# Design review: a minibinder against (5-formylfuran-3-yl)methyl phosphate synthase

A leucine at the end of a helix, offering both a nonpolar side chain and an accessible backbone, marked the binding site on (5-formylfuran-3-yl)methyl phosphate synthase from Planctomycetia. The binder was a helical protein of 78 residues. All structures and binding effects described here came from computational prediction, not from experiment.

Target sequence: MTGLLISVRSRQEAETVITACPDLDILDIKEPNTGALGAASRQVWLDIAEIPLDNTALSVALGDLDDVHLNALADLPKNTQYAKVGLADQRGLNWIQAWRAIRVLVTDTTELVGVIYADYEAAAAPTPNEIVKSLLNEGCQTFLIDTYRKDGTNLFDHLSQEQFSLLKSLAPKATFVLAGSLTESSIHNAKQLNAEFVGVRGAVCEDSREGRVSAEKSRQMLKLVKAS

Starting binder sequence: SQEKMRRRIKALMEIVKDNEDLSRFIIGAGLDVDTATADELQDFIDGLKDYTKEKGIKSIKVDALLVVLEDLVADLRQ

Binder helices 1 and 4 faced that leucine, L105, and its surroundings. Each round made one substitution in the reference, meaning the best design so far, which changed only where stated.

## Round 1: R8→F

R8, on binder helix 1, lay against target V104 and L105 and hydrogen-bonded to their backbone. Modeling suggested that R8→F greatly loosened binding relative to the starting design. The variant had no reliable docked position, plausibly because a phenyl ring cannot donate those hydrogen bonds.

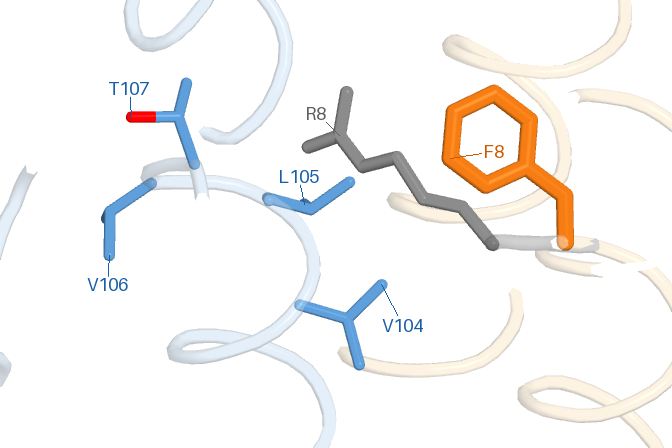
R8→F laid onto the earlier design's pose, with the old side chain gray, the new one orange and target V104, L105, V106 and T107 blue. Dashes in these pictures mark polar contacts in a single prediction; the text follows the consensus of the predictions, so the two can differ.

## Round 2: I15→Y

Farther along helix 1, binder I15 rested against target Q97 and R100. The sequence containing I15→Y was predicted to bind much more loosely. Its placement was uncertain, and the aromatic ring may have been too large to fit between the helices.

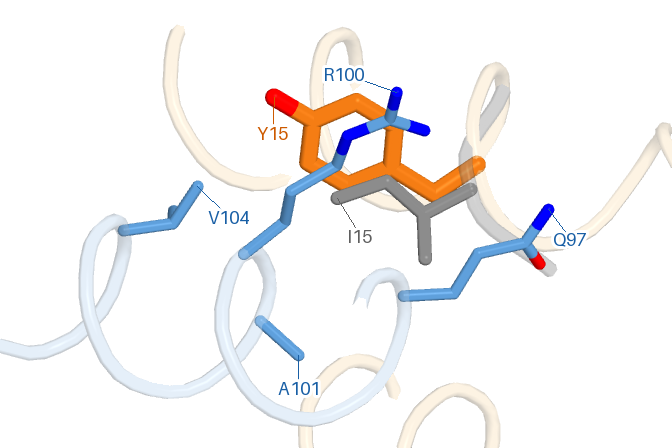
I15→Y beside target Q97, R100, A101 and V104.

## Round 3: I15→L

I15→L exchanged the isoleucine touching target Q97 and R100 for its isomer. Predicted recognition of the target was poorer than in the reference. No dependable complex emerged, but since size and hydrophobicity were preserved, the loss hinted that isoleucine's branch at the beta carbon, next to the backbone, mattered.

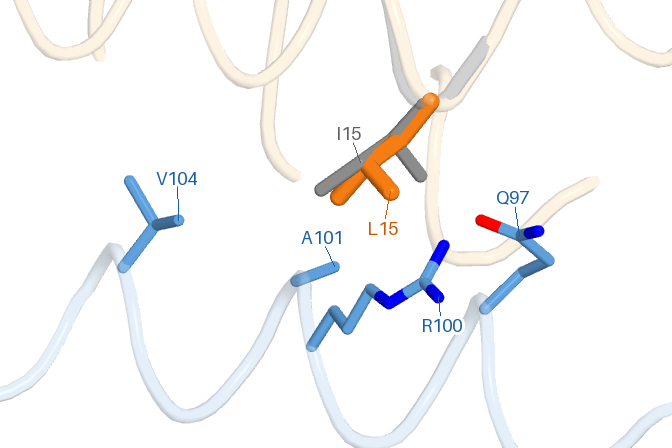
I15→L with target Q97, R100, A101 and V104.

## Round 4: R8→A

R8→A cut the binder side chain that reached the backbone of target V104 and L105 down to a methyl group. The model indicated far looser binding. It could not place the variant with confidence, probably because alanine offered neither the reach nor the donor groups of arginine.

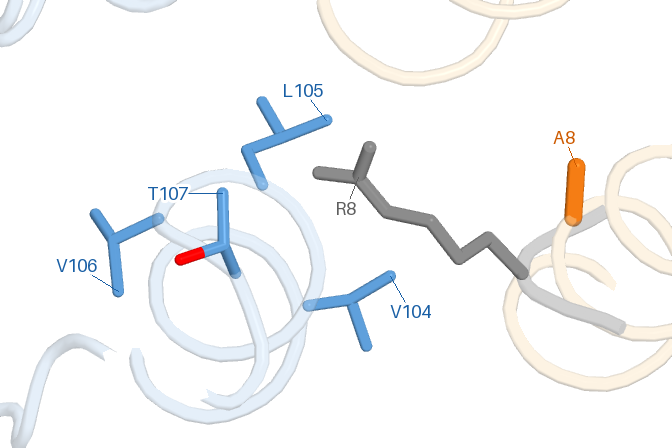
R8→A laid onto the earlier design's pose, near target V104, L105, V106 and T107.

## Round 5: K4→E

K4, early in binder helix 1, only grazed target D108. The sequence containing K4→E was predicted to bind much more tightly and became the reference.

E4 made no lasting target contact, but binder R7 gained a salt bridge with D108 in the target loop. The benefit therefore seemed indirect. A glutamate one turn from R7 may have helped position the arginine where lysine had repelled it, and negative charge near a helix's amino end generally stabilizes the helix.

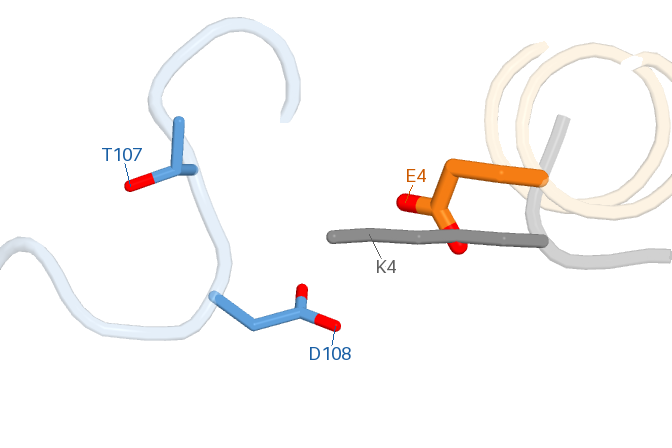
K4→E near target T107 and D108.

## Round 6: R8→K

In the new reference, binder R8 leaned on target V104 and hydrogen-bonded to the backbone of V104 and V106. In the R8→K variant, computed recognition of the target improved, and K8 was carried forward with E4.

Lysine kept the V104 contact and hydrogen-bonded to the backbone of L105. Like arginine, it has a long nonpolar stem and a positive tip, which suit the free carbonyls at a helix's carboxyl end. Its smaller tip may have fitted there more easily.

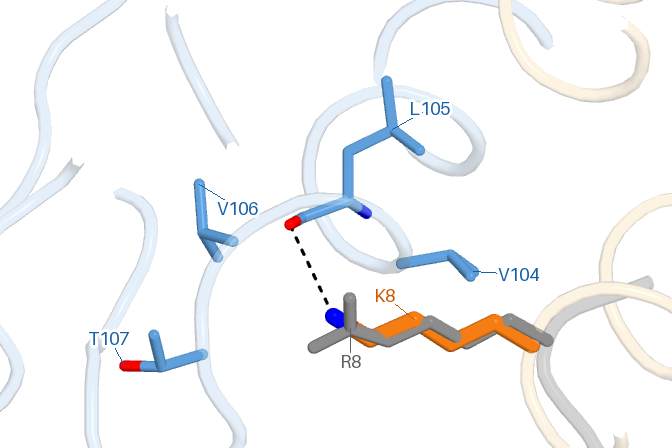
R8→K beside target V104, L105, V106 and T107.

## Round 7: A64→G

A64, on binder helix 4, set its methyl group against target L105. The modeled complex suggested that A64→G loosened binding sharply. Glycine only brushed target L70 and L105. Removing the methyl probably left a gap in the nonpolar packing, and glycine's flexibility may also have weakened the helix.

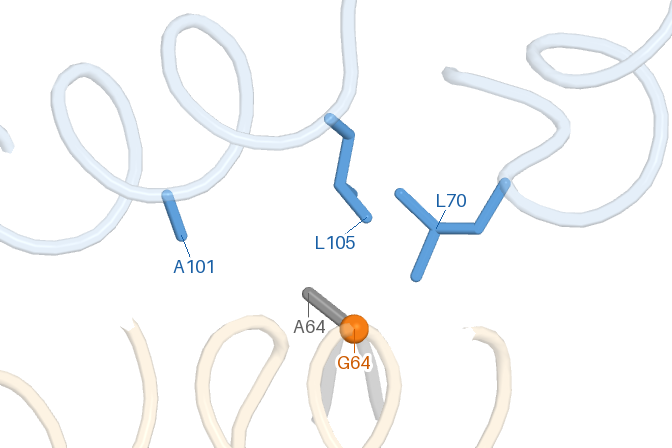
A64→G with target L70, A101 and L105.

## Round 8: D63→G

Binder D63 made only glancing contact with target L70. The sequence containing D63→G bound with roughly unchanged tightness in the prediction and was not kept. G63 still skimmed L70. Binder I15 and K61 gained contacts with target A101 and A98, respectively, while binder I60 lost target L65, shifts that may have offset one another.

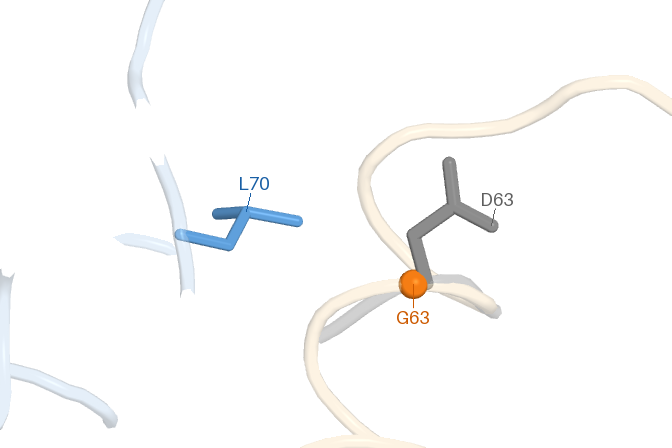
D63→G next to target L70.

## Round 9: A64→W

A64→W put the largest side chain where the binder's methyl met target L105. Predicted recognition was far poorer than in the reference, and the binding geometry was left unresolved. Taken with the glycine result, this suggested a snug space that needed filling but could not hold an indole ring.

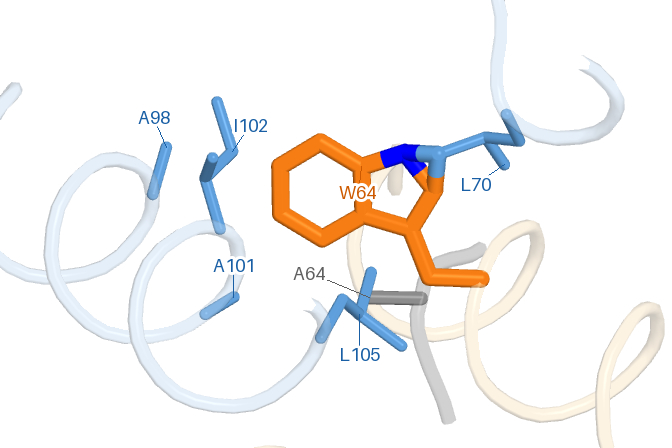
A64→W among target L70, A98, A101, I102 and L105.

## Round 10: R24→E

R24, on binder helix 2, had no persistent contact with the target. Modeling suggested that R24→E left binding about the same, so R24 stayed. E24 also remained off the interface, which probably explained why a charge reversal mattered so little, although binder K61 picked up a contact with target A98.

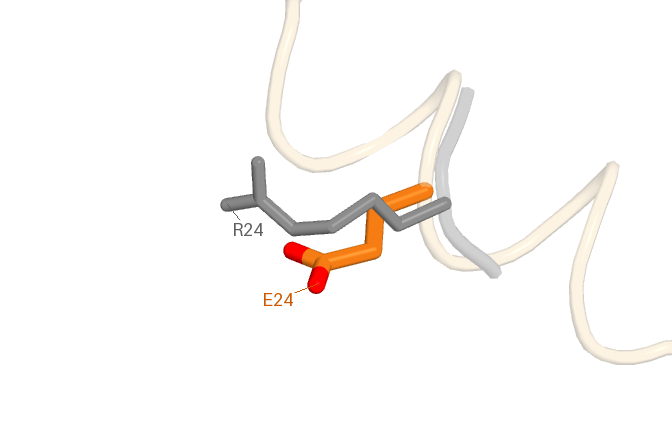
R24→E, with no target residue close enough to be drawn.

## Round 11: K8→T

Binder K8 lay along target V104 and hydrogen-bonded to the L105 backbone. The sequence containing K8→T was predicted to bind far more loosely. No trustworthy arrangement was found. Threonine can donate a hydrogen bond, but it is short and uncharged, so polarity alone appeared insufficient here.

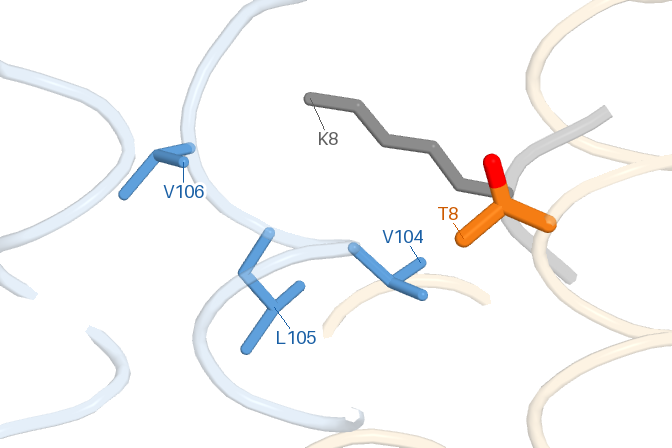
K8→T beside target V104, L105 and V106.

## Round 12: I15→Q

I15→Q introduced a polar amide where the binder's isoleucine met target Q97 and R100. In this variant, computed recognition was much poorer than in the reference. The model did not settle on a docking. Although both target residues are polar, isoleucine had probably been using their hydrocarbon stems, a surface less suited to glutamine.

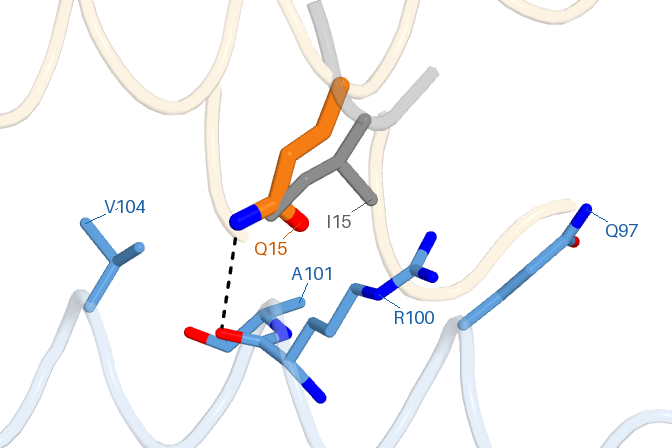
I15→Q near target Q97, R100, A101 and V104.

## Round 13: A11→V

A11, on binder helix 1, sat against target V104. The modeled complex suggested that A11→V made little difference to binding, and alanine was retained. Valine touched V104 only lightly despite its size. Binder I15 gained target A101, binder K61 gained target A98, and binder I60 traded target L65 for I102, as though the interface had shifted to absorb the bulk.

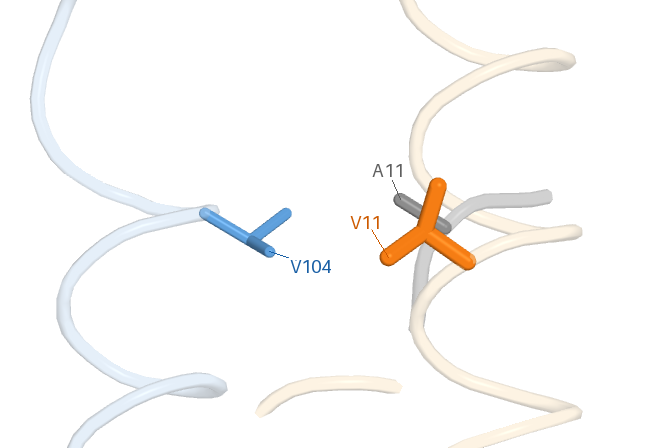
A11→V next to target V104.

## Round 14: K61→A

K61, on binder helix 4, rested on target Q97. The sequence containing K61→A was predicted to bind more tightly and became the reference, now carrying E4, K8 and A61.

Alanine kept the Q97 contact, and the gains came elsewhere. The backbone of binder I15 hydrogen-bonded to target Q97, binder D18 formed a salt bridge with target R100, and binder V67 met target N71. Removing a long, charged side chain may have let both binder helices seat more closely.

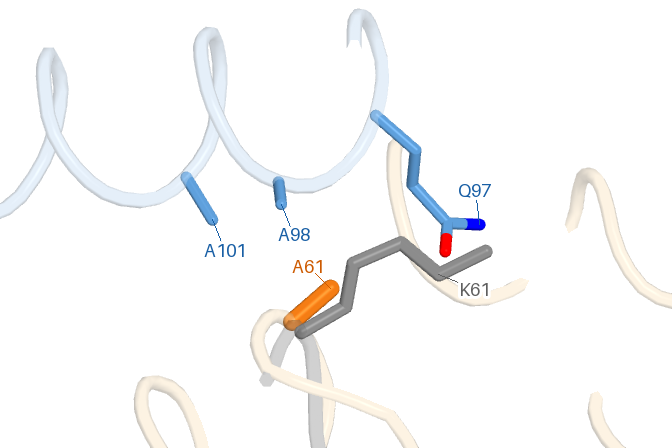
K61→A with target Q97, A98 and A101.

## Round 15: I15→V

Binder I15 now combined its contacts on target Q97 and R100 with the backbone hydrogen bond to Q97. In the I15→V variant, predicted recognition about equaled that of the reference, which kept isoleucine. Valine preserved all these interactions, supporting the inference that a compact, beta-branched hydrophobic residue suited the position.

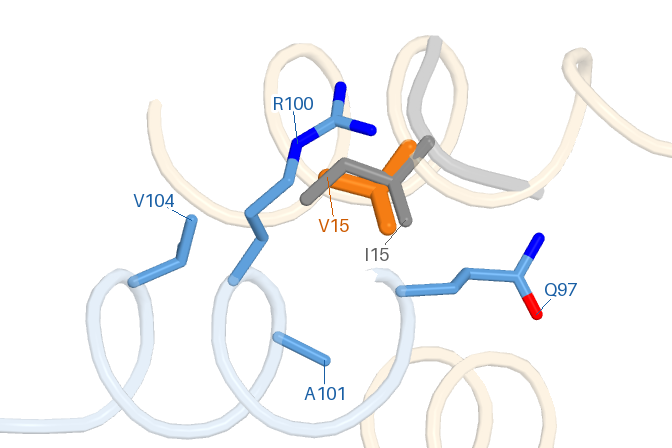
I15→V beside target Q97, R100, A101 and V104.

## Round 16: I15→W

I15→W placed an indole at the same binder position, against target Q97 and R100. The model pointed to much looser binding. Tryptophan still touched R100 but lost both the packing and the hydrogen bond with Q97. As with tyrosine, its bulk probably prevented a close approach.

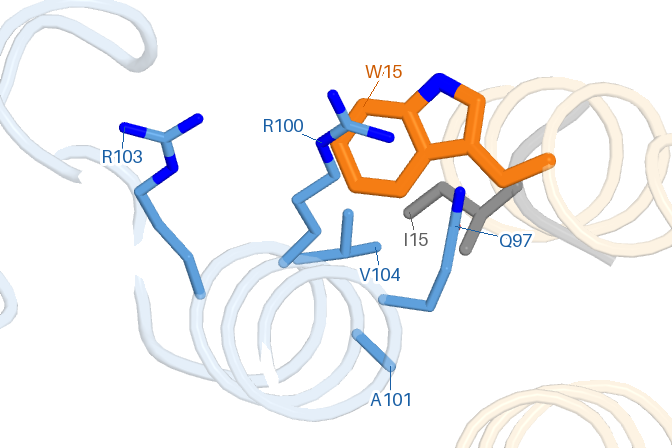
I15→W among target Q97, R100, A101, R103 and V104.

## Round 17: V67→L

V67, on binder helix 4, contacted target N71. The sequence containing V67→L was computed to bind about as tightly as the reference and was not adopted. Leucine reached target L70 as well as N71, but the contacts did not explain why this brought no benefit.

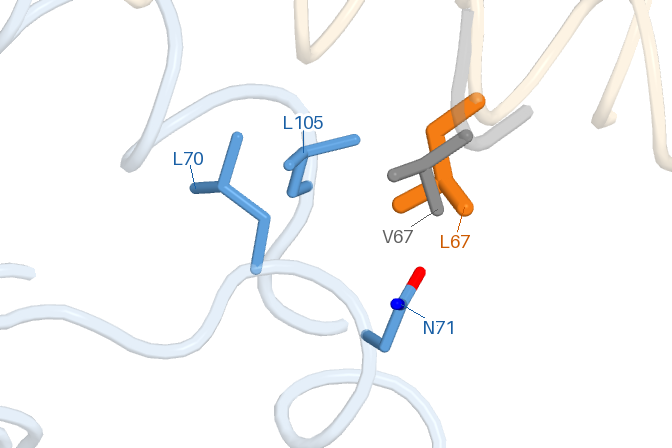
V67→L near target L70, N71 and L105.

## Round 18: L12→F

L12, on binder helix 1, nestled against target A101 and V104. In the L12→F variant, predicted recognition was far poorer than in the reference. Phenylalanine kept both contacts and added target L105, while binder V67 lost target N71. The ring may have wedged helix 4 away, gaining local contact at the expense of the overall fit.

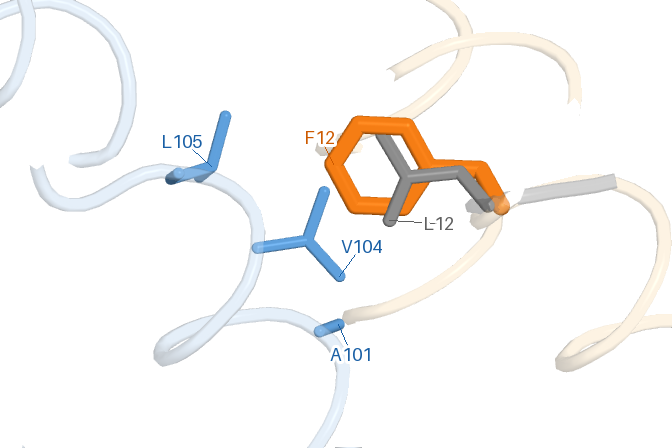
L12→F with target A101, V104 and L105.

## The resulting design

The best design overall was the reference from round 14, combining K4→E, R8→K and K61→A. It was predicted to bind far better than the start, and its interface was modeled with confidence.

Final binder sequence: SQEEMRRKIKALMEIVKDNEDLSRFIIGAGLDVDTATADELQDFIDGLKDYTKEKGIKSIAVDALLVVLEDLVADLRQ

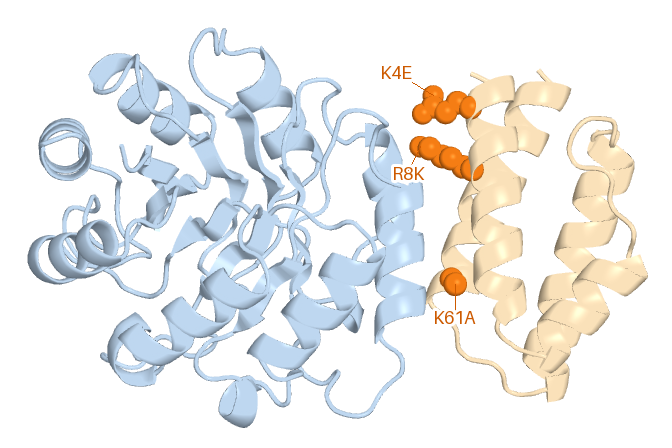
The whole final complex, with the target pale blue, the binder pale orange and the side chains that differ from the start as orange spheres.

## What this target wanted from a binder

On binder helix 1, the predictions favored a long, positive hydrogen-bond donor at position 8 for the target backbone around L105, with lysine ahead of arginine. They favored leucine over phenylalanine at 12, against target A101 and V104, and isoleucine or valine at 15, against target Q97 and R100. Salt bridges flanked this strip, from binder R7 to target D108 and from binder D18 to target R100, though neither binder residue was varied. Glutamate was preferred to lysine at 4, even though it ended up near the like charge of D108.

On helix 4, the predictions favored alanine at 61 and 64, facing target Q97 and L105, respectively. Binder I60, also unvaried, covered target L65, L70 and A98, and either valine or leucine served at 67. The substitutions tried at 11, 24 and 63 made little difference.

The choices to avoid, by these predictions, were short or uncharged residues at 8, aromatic rings at 12, 15 or 64, glutamine or leucine at 15, and glycine at 64. Overall, the modeled site favored compact nonpolar side chains at its center and charged ones at its edges.